# Fitting a minibinder to general stress protein 26

The surface this binder covers on bacterial general stress protein 26 has two neighboring parts. One is a short helix and its flanking loops, displaying methionine, tyrosine and proline. The other is a largely nonpolar patch of strands with positive charges at its edge. All structures and binding effects here are computed predictions, not laboratory measurements.

Target: MDQTTALRLSRELIAAVPAAYLTTINAGVDFPETRAMLNLRNPALYPGLAAVFAGFGDDLGTYFSTNTSSPKVGQVTADPRACVYYCQPSDWHGLTLQGRLELVEDPALKAALWQPGWEMYYPAGVGDPDYALLRFRPVRAKFYHQLSVCTMDLAEHSA

Starting binder, 64 residues: MKTKIKVDEAMKKRLLLEAKIFAQDDPKFAKSVLKLLDKDANYIEVERDENGKTIRPITKEEYQ

Computed backbone of the complex, before any changes:
């Protein structure tokens, strides 16, 4: 499978699924740890964010809202290496992204990604001290669909 | 800290999914959100203090 086809199918998979699965390095126990995260690139769940992501010029990078108080934020601070996985198991369709996370401190970016109703989780709004935003920048992808596999080097897109 | 939220049908569905994901870090609060949003509550109040977050339904008048 060529890279152009794999990138198109990867964008389609990301748009179709309700969750992303984020793996961080838990330095405290020296093992990786995986959990489900909100898939902000899903236009059925987050219809207003498509234009925001288009402005970033990164087709496979993403952001995650989480809690400053969550152990995962401490893990990212200690070791920024991460993996993001998207999948549709019923179609044997998967995408593994390898890259780095960083804590976003830019208030304008945090406000741009804010969703109505998140006061449920962050009662003080965009300025809530427990509202944390992580930026994921992939450098490598591995695409799986049926029996086809494609590995993609993404580092040149971050320039 | 207290805040009031108006919840429409599309937002309710998204908040329910989000609560299931956030349950990994705060299962008690997530359970409260699931119970409340499964009802016909369209206006809610969330309070956070030193003991955590709590949620209750409110009236339209109380929201306004």

The binder's first helix runs across both parts, while its strands and second helix gather around the target's Met120, Tyr121 and Pro123. Each design edits the binder and is compared with the reference, the best design up to that point.

## Ile5Arg, Val33Thr and Lys53Met

Ile5, in the binder's first strand, touches the target's Glu119 and Met120. Val33, in the second helix, also meets Met120, and Lys53, in the third strand, touches Pro123 and hydrogen-bonds to the Tyr121 backbone. With arginine, threonine and methionine in their places, the modelled interface deteriorates sharply.

Arg5 forms a salt bridge with Glu119 but leaves Met120, Thr33 has no lasting contact, and Met53 only leans on Tyr121. Stripping nonpolar cover from Met120 may be costly, though the edits cannot be judged separately.

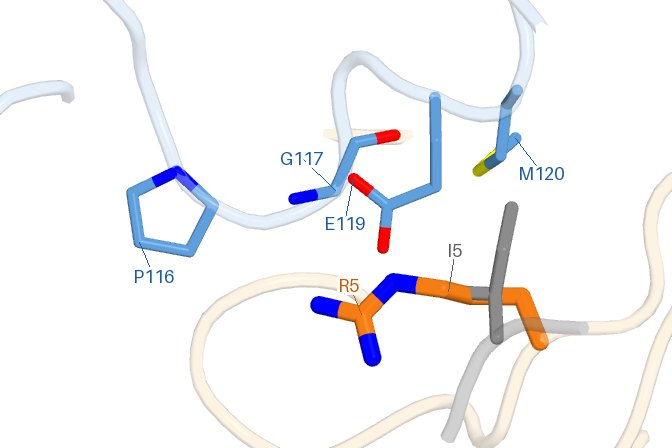
Ile5Arg near the target's Glu119 and Met120, with the old side chain gray, the new one orange and target residues blue. Each close-up shows one of several predicted models, with close polar atoms joined by dashes; the text goes by what most predictions agree on, which may be fewer bonds.

## Ile21Leu

Ile21, in the first helix, rests on the target's strand residues Ala36, Met37 and Leu38. Its isomer leucine is predicted to bind much more weakly.

Leu21 reaches the target's Ala19 and keeps Leu38 but loses Ala36 and Met37. Isoleucine branches at the beta carbon, next to the backbone, and leucine one carbon farther out, so the patch seems sensitive to shape.

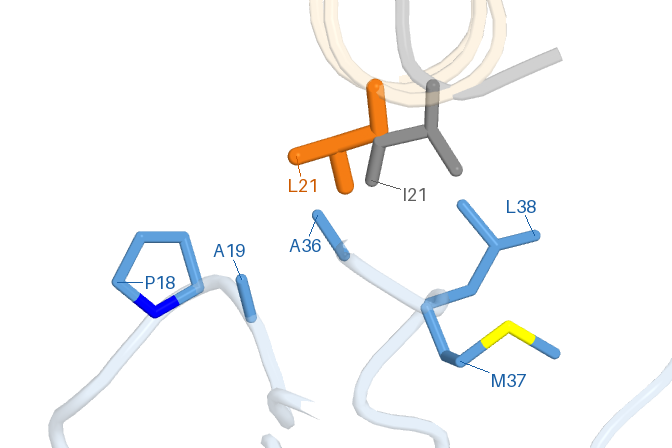
Ile21Leu beside the target's Ala19, Ala36, Met37 and Leu38.

## Leu15Tyr

Leu15, also in the first helix, lies against the target's Gly117, Met120 and Tyr121. Tyrosine here is predicted to be beneficial, and this design becomes the reference.

Tyr15 touches the same residues and gains a hydrogen bond to the Gly117 backbone, although the bond from its own backbone to Tyr121 disappears. Glycine leaves the main chain accessible, which probably suits a flat ring tipped with a hydroxyl.

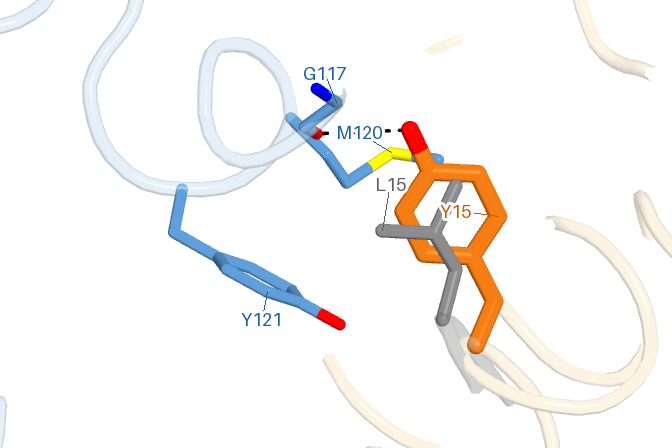
Leu15Tyr with the target's Gly117, Met120 and Tyr121.

## Phe29Leu

From the second helix, Phe29 contacts both Met120 and Tyr121 of the target. Changing it to leucine makes the modelled interface much worse.

Leu29 retains only Tyr121, the binder shifts, and its first strand loses contacts with the target's Pro123 and Ala124. The broader aromatic ring may be needed to span the methionine and tyrosine and hold the binder in position.

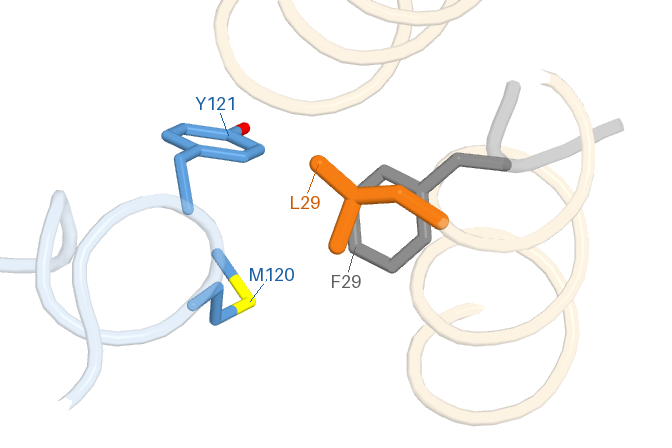
Phe29Leu next to the target's Met120 and Tyr121.

## Tyr15Arg

This edit puts arginine in place of the tyrosine that covers the target's Gly117, Met120 and Tyr121. The design is predicted to bind far worse.

No reliable placement of the binder emerges, so its contacts cannot be read. A flexible, charged side chain is plausibly a poor match for a spot that accommodates leucine or tyrosine.

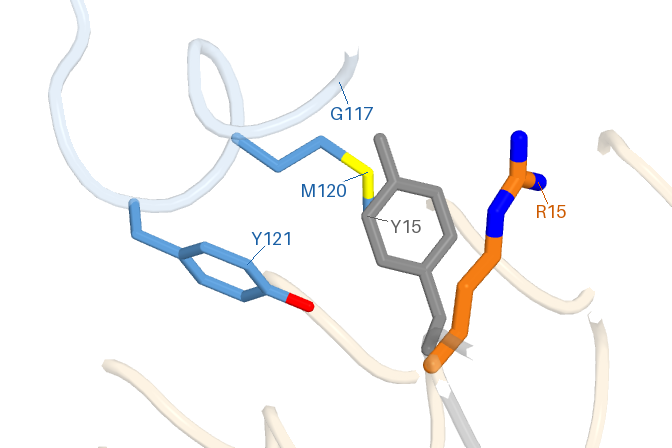
Tyr15Arg and the target's Gly117, Met120 and Tyr121.

## Glu18Leu, Ile21Val and Lys53Gln

Glu18, in the first helix, hydrogen-bonds to the target's Tyr46, Trp118 and Tyr121. Ile21 covers the strand patch, and Lys53 bonds to the Tyr121 backbone. Substituting leucine, valine and glutamine, respectively, is predicted to be strongly deleterious.

Val21 still meets the target's Ala36 through Leu38, and Gln53 keeps the backbone bond. Leu18 touches Met120 and Tyr121 but cannot supply glutamate's hydrogen bonds, and the binder's Arg14 and Tyr15 lose theirs to the target's Pro116 and Gly117. That lost network is a likely cause, though Glu18Leu is not tested alone.

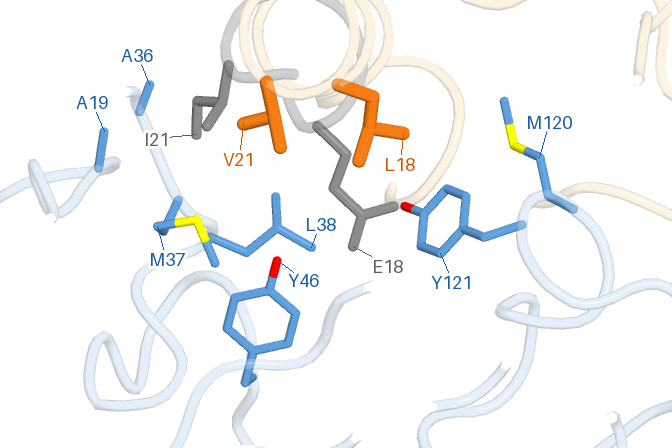
Ile21Val and Glu18Leu among the target's Ala36, Leu38, Tyr46, Met120 and Tyr121.

## Met1Tyr

Met1 begins the first strand and lies on the target's loop residues Pro123 and Ala124. With tyrosine there, predicted binding is much weaker.

The complex has no trustworthy modelled arrangement, so contacts offer no explanation. A rigid ring may fit this loop less readily than flexible methionine.

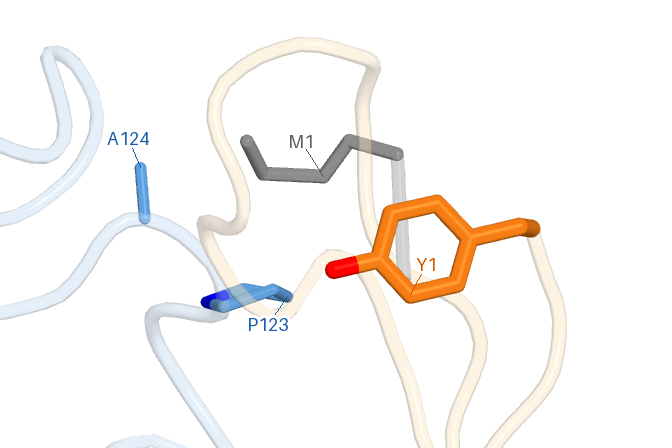
Met1Tyr, laid onto the reference pose, beside the target's Pro123 and Ala124.

## Thr3Val, Leu17Ile and Asp25Glu

Thr3, in the first strand, touches the target's Pro123. In the first helix, Leu17 meets the target's Leu45, while Asp25 contacts Arg35 and forms a salt bridge with Lys72. With valine, isoleucine and glutamate in these positions, the modelled interface improves, and all three edits pass into the new reference.

Val3 adds contact with the target's Glu119, and the binder's Met11 regains Pro116. Ile17 and Glu25 keep their predecessors' partners. Valine's extra nonpolar surface or glutamate's longer reach could help, but no single edit can take the credit.

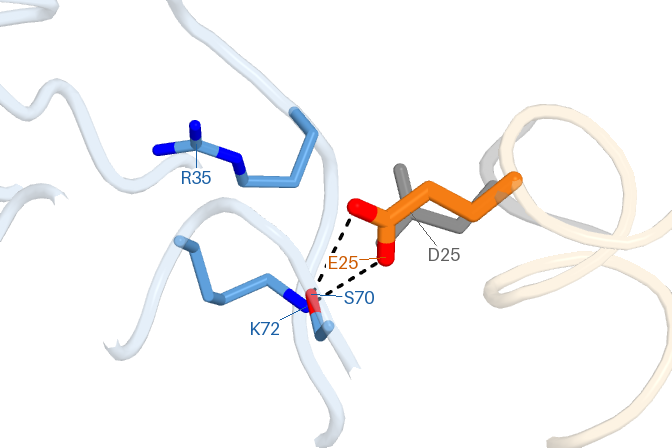
Asp25Glu with the target's Arg35, Ser70 and Lys72.

## Ile21Trp

In the reference, Ile21 touches the target's Pro18, Ala19, Ala36, Met37 and Leu38. The bulkier tryptophan is predicted to bind far more weakly.

Trp21 keeps only Ala36 and Leu38, and the binder's Met11 and Glu25 also lose contacts. The ring probably cannot settle into the patch and disturbs the seating of the helix.

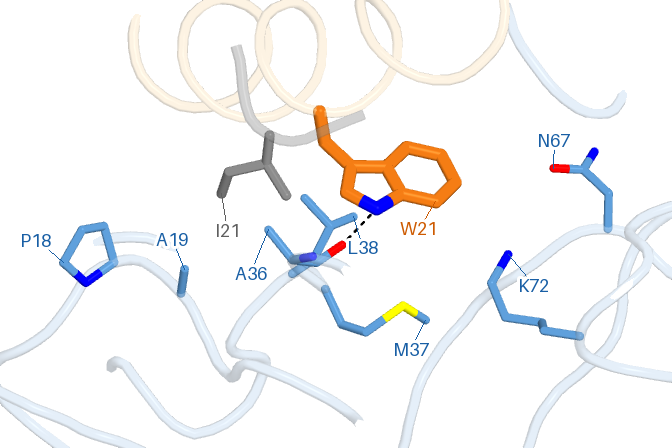
Ile21Trp against the target's Pro18, Ala19, Ala36, Met37 and Leu38.

## Arg48Phe

Arg48, in the second strand, lies along the target's Pro123 and pairs with Asp128. The modelled interface deteriorates when phenylalanine replaces it.

Phe48 touches Pro123 and Tyr121, but the salt bridge is gone. Arginine likely suits this loop because it offers both a hydrocarbon stem for the proline and a charge for the aspartate.

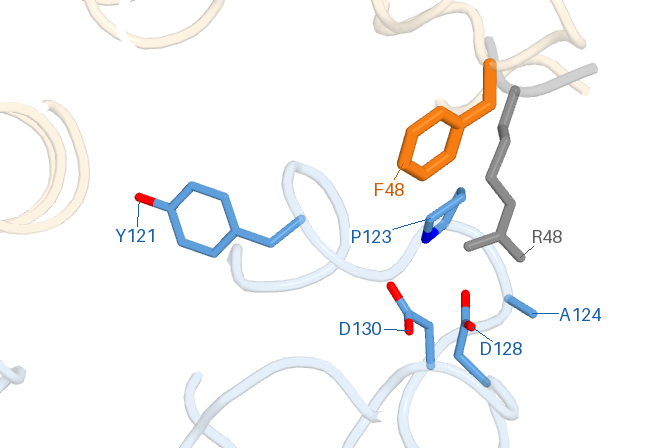
Arg48Phe near the target's Tyr121, Pro123, Asp128 and Asp130.

## Ile5Leu

Ile5 sits against the target's Glu119 and Met120. Exchanging it for leucine is predicted to be about neutral, and the reference keeps isoleucine.

Leu5 contacts the same pair. The very swap that is costly at binder position 21 is tolerated here, suggesting that nonpolar character matters more than branching at this site.

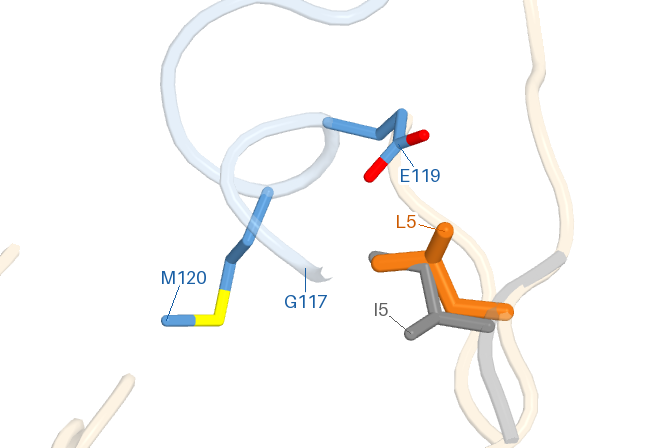
Ile5Leu beside the target's Gly117, Glu119 and Met120.

## Val33Leu

Val33 is one of the binder side chains surrounding the target's Met120. Lengthening it to leucine is predicted to be highly deleterious.

Leu33 still touches Met120, and the only contact lost is between the binder's Lys53 and the target's Pro123. That hardly explains so large an effect, though crowding around the methionine is possible.

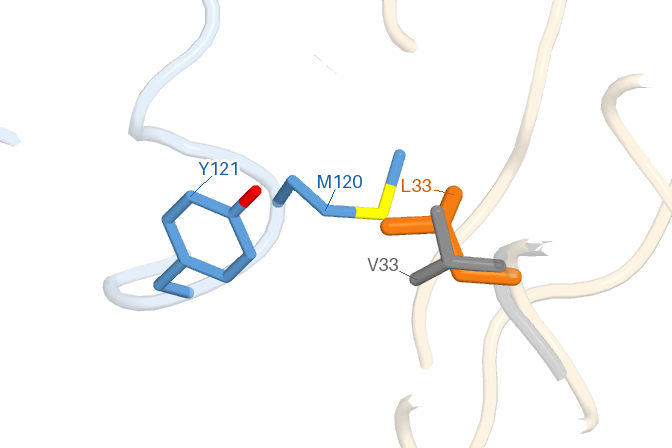
Val33Leu with the target's Met120 and Tyr121.

## Tyr15Phe, Val33Arg and Ile44Ser

Tyr15 hydrogen-bonds to the target's Gly117 backbone, Val33 contacts Met120, and Ile44, in the second strand, just grazes Met120. The design carrying phenylalanine, arginine and serine at these sites is predicted to bind much worse.

Phe15 loses the hydrogen bond and its contact with Tyr121. Arg33 bonds to the Met120 backbone, Ser44 makes no consistent contact, and the binder's Phe29 and Val46 both come away from Met120. The missing hydroxyl and the rearranged methionine pocket may each contribute.

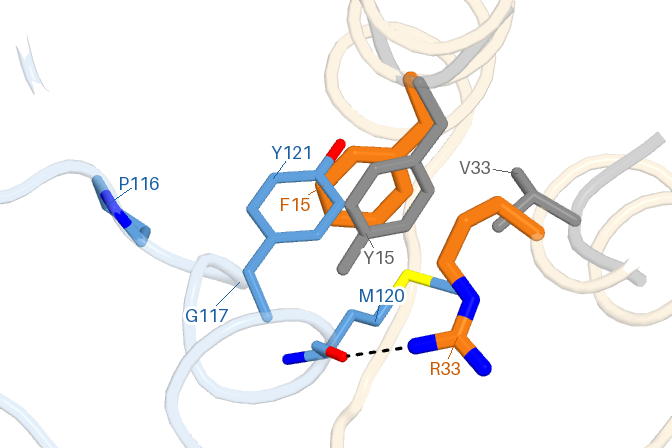
Tyr15Phe and Val33Arg around the target's Gly117, Met120 and Tyr121.

## Lys53Leu

Lys53 hydrogen-bonds to the backbone of the target's Met120 and Tyr121 and touches Pro123. Leucine leaves predicted binding essentially unchanged, so the reference stands.

Leu53 gives up those bonds and rests on Tyr121 and Pro123, while the binder's Glu25 gains a salt bridge with the target's Arg35. The lysine's bonds appear dispensable, perhaps because these other contacts compensate.

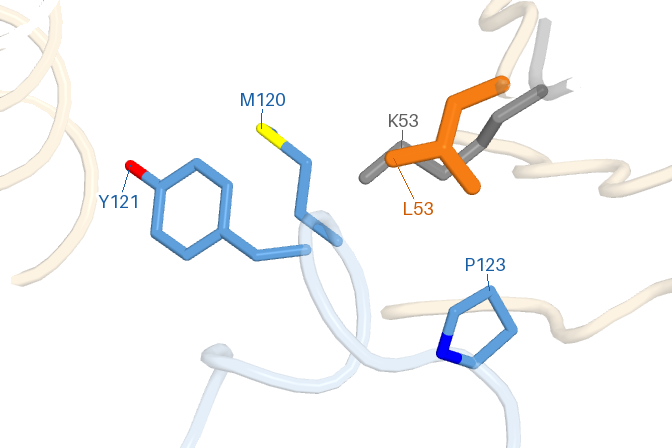
Lys53Leu alongside the target's Met120, Tyr121 and Pro123.

## Val46Lys

Val46, in the binder's second strand, also touches the target's Met120. Lysine at this position makes the modelled interface deteriorate severely.

Lys46 keeps that contact and even adds a hydrogen bond to the Met120 backbone. Placing a long, charged side chain in nonpolar surroundings probably costs more than the bond returns.

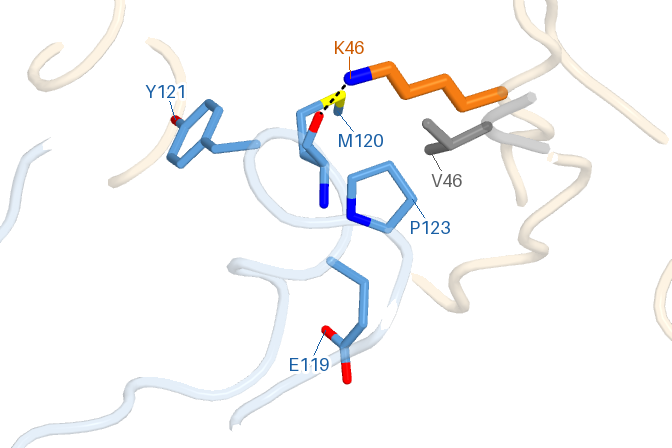
Val46Lys near the target's Glu119, Met120, Tyr121 and Pro123.

## Ile21Val

Here Ile21, which spans the target's Pro18, Ala19 and Ala36 through Leu38, becomes valine with no accompanying edits. The design is predicted to bind about as well as the reference, which retains isoleucine.

Val21 preserves all of those contacts except Pro18. Valine shares isoleucine's beta branch, whereas leucine and tryptophan lack it, supporting a preference for that compact shape. The result also suggests that valine was not the main problem when combined with Glu18Leu and Lys53Gln.

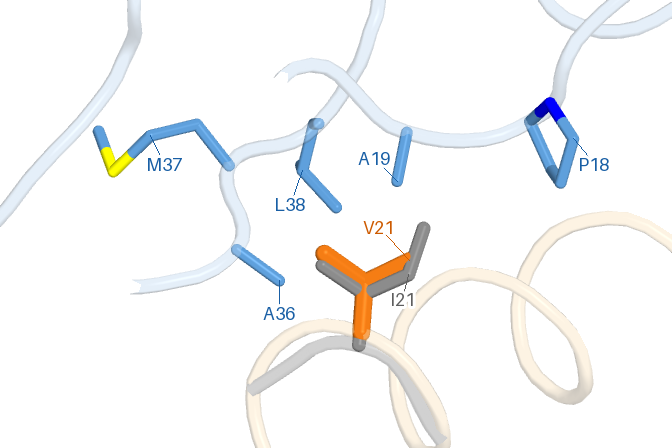
Ile21Val over the target's Pro18, Ala19, Ala36, Met37 and Leu38.

## Phe22Tyr, Gln24Ser and Ile44Val

In the first helix, Phe22 contacts the target's Tyr121 and Gln24 brushes Thr34, while Ile44 lightly meets Met120. Changing them to tyrosine, serine and valine is predicted to weaken binding.

Neither Tyr22 nor Ser24 holds a stable contact, and Val44 remains marginal. Losing the aromatic contact with Tyr121 is a reasonable suspect, but these edits are only seen together.

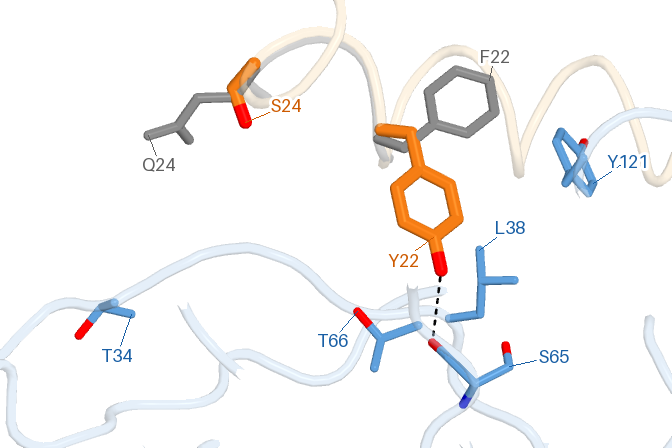
Phe22Tyr and Gln24Ser with the target's Thr34, Leu38 and Tyr121.

## What this target wants from a binder

The best design carries Thr3Val, Leu15Tyr, Leu17Ile and Asp25Glu. It has a confidently modelled interface and is predicted to bind far better than the starting binder.

Final binder: MKVKIKVDEAMKKRYLIEAKIFAQEDPKFAKSVLKLLDKDANYIEVERDENGKTIRPITKEEYQ

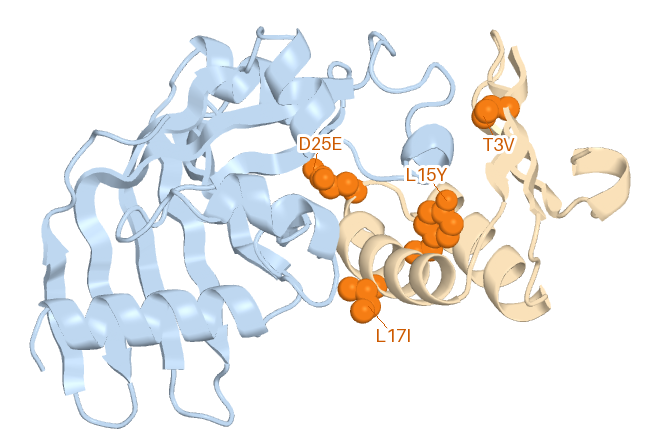
The final complex, with the target pale blue, the binder pale orange and side chains that differ from the start as orange spheres.

The predictions favor a close, mostly nonpolar fit around the target's Met120 and Tyr121. On the binder, that means tyrosine at 15, which also bonds to the Gly117 backbone, phenylalanine at 29, valine at 33 and 46, and isoleucine or leucine at 5. Phenylalanine at 22 is probably worth keeping. The target's strand patch prefers isoleucine or valine at binder position 21, and its Pro123 loop prefers methionine over tyrosine at position 1.

The favored polar residues have specific target partners: Arg48 pairs with Asp128, and Glu18, on less direct evidence, is valuable for bonding to Tyr46, Trp118 and Tyr121. Val3, Ile17 and Glu25, the last facing the target's Lys72, are supported as a group. Binder position 53 accepts lysine or leucine.

The predictions argue against positive charge at binder positions 15 and 46, leucine at 21, 29 or 33, tryptophan at 21, and trading the salt bridge at 48 for a ring. On this surface, a new hydrogen bond or salt bridge looks unlikely to make up for disturbing the fit around the target's Met120.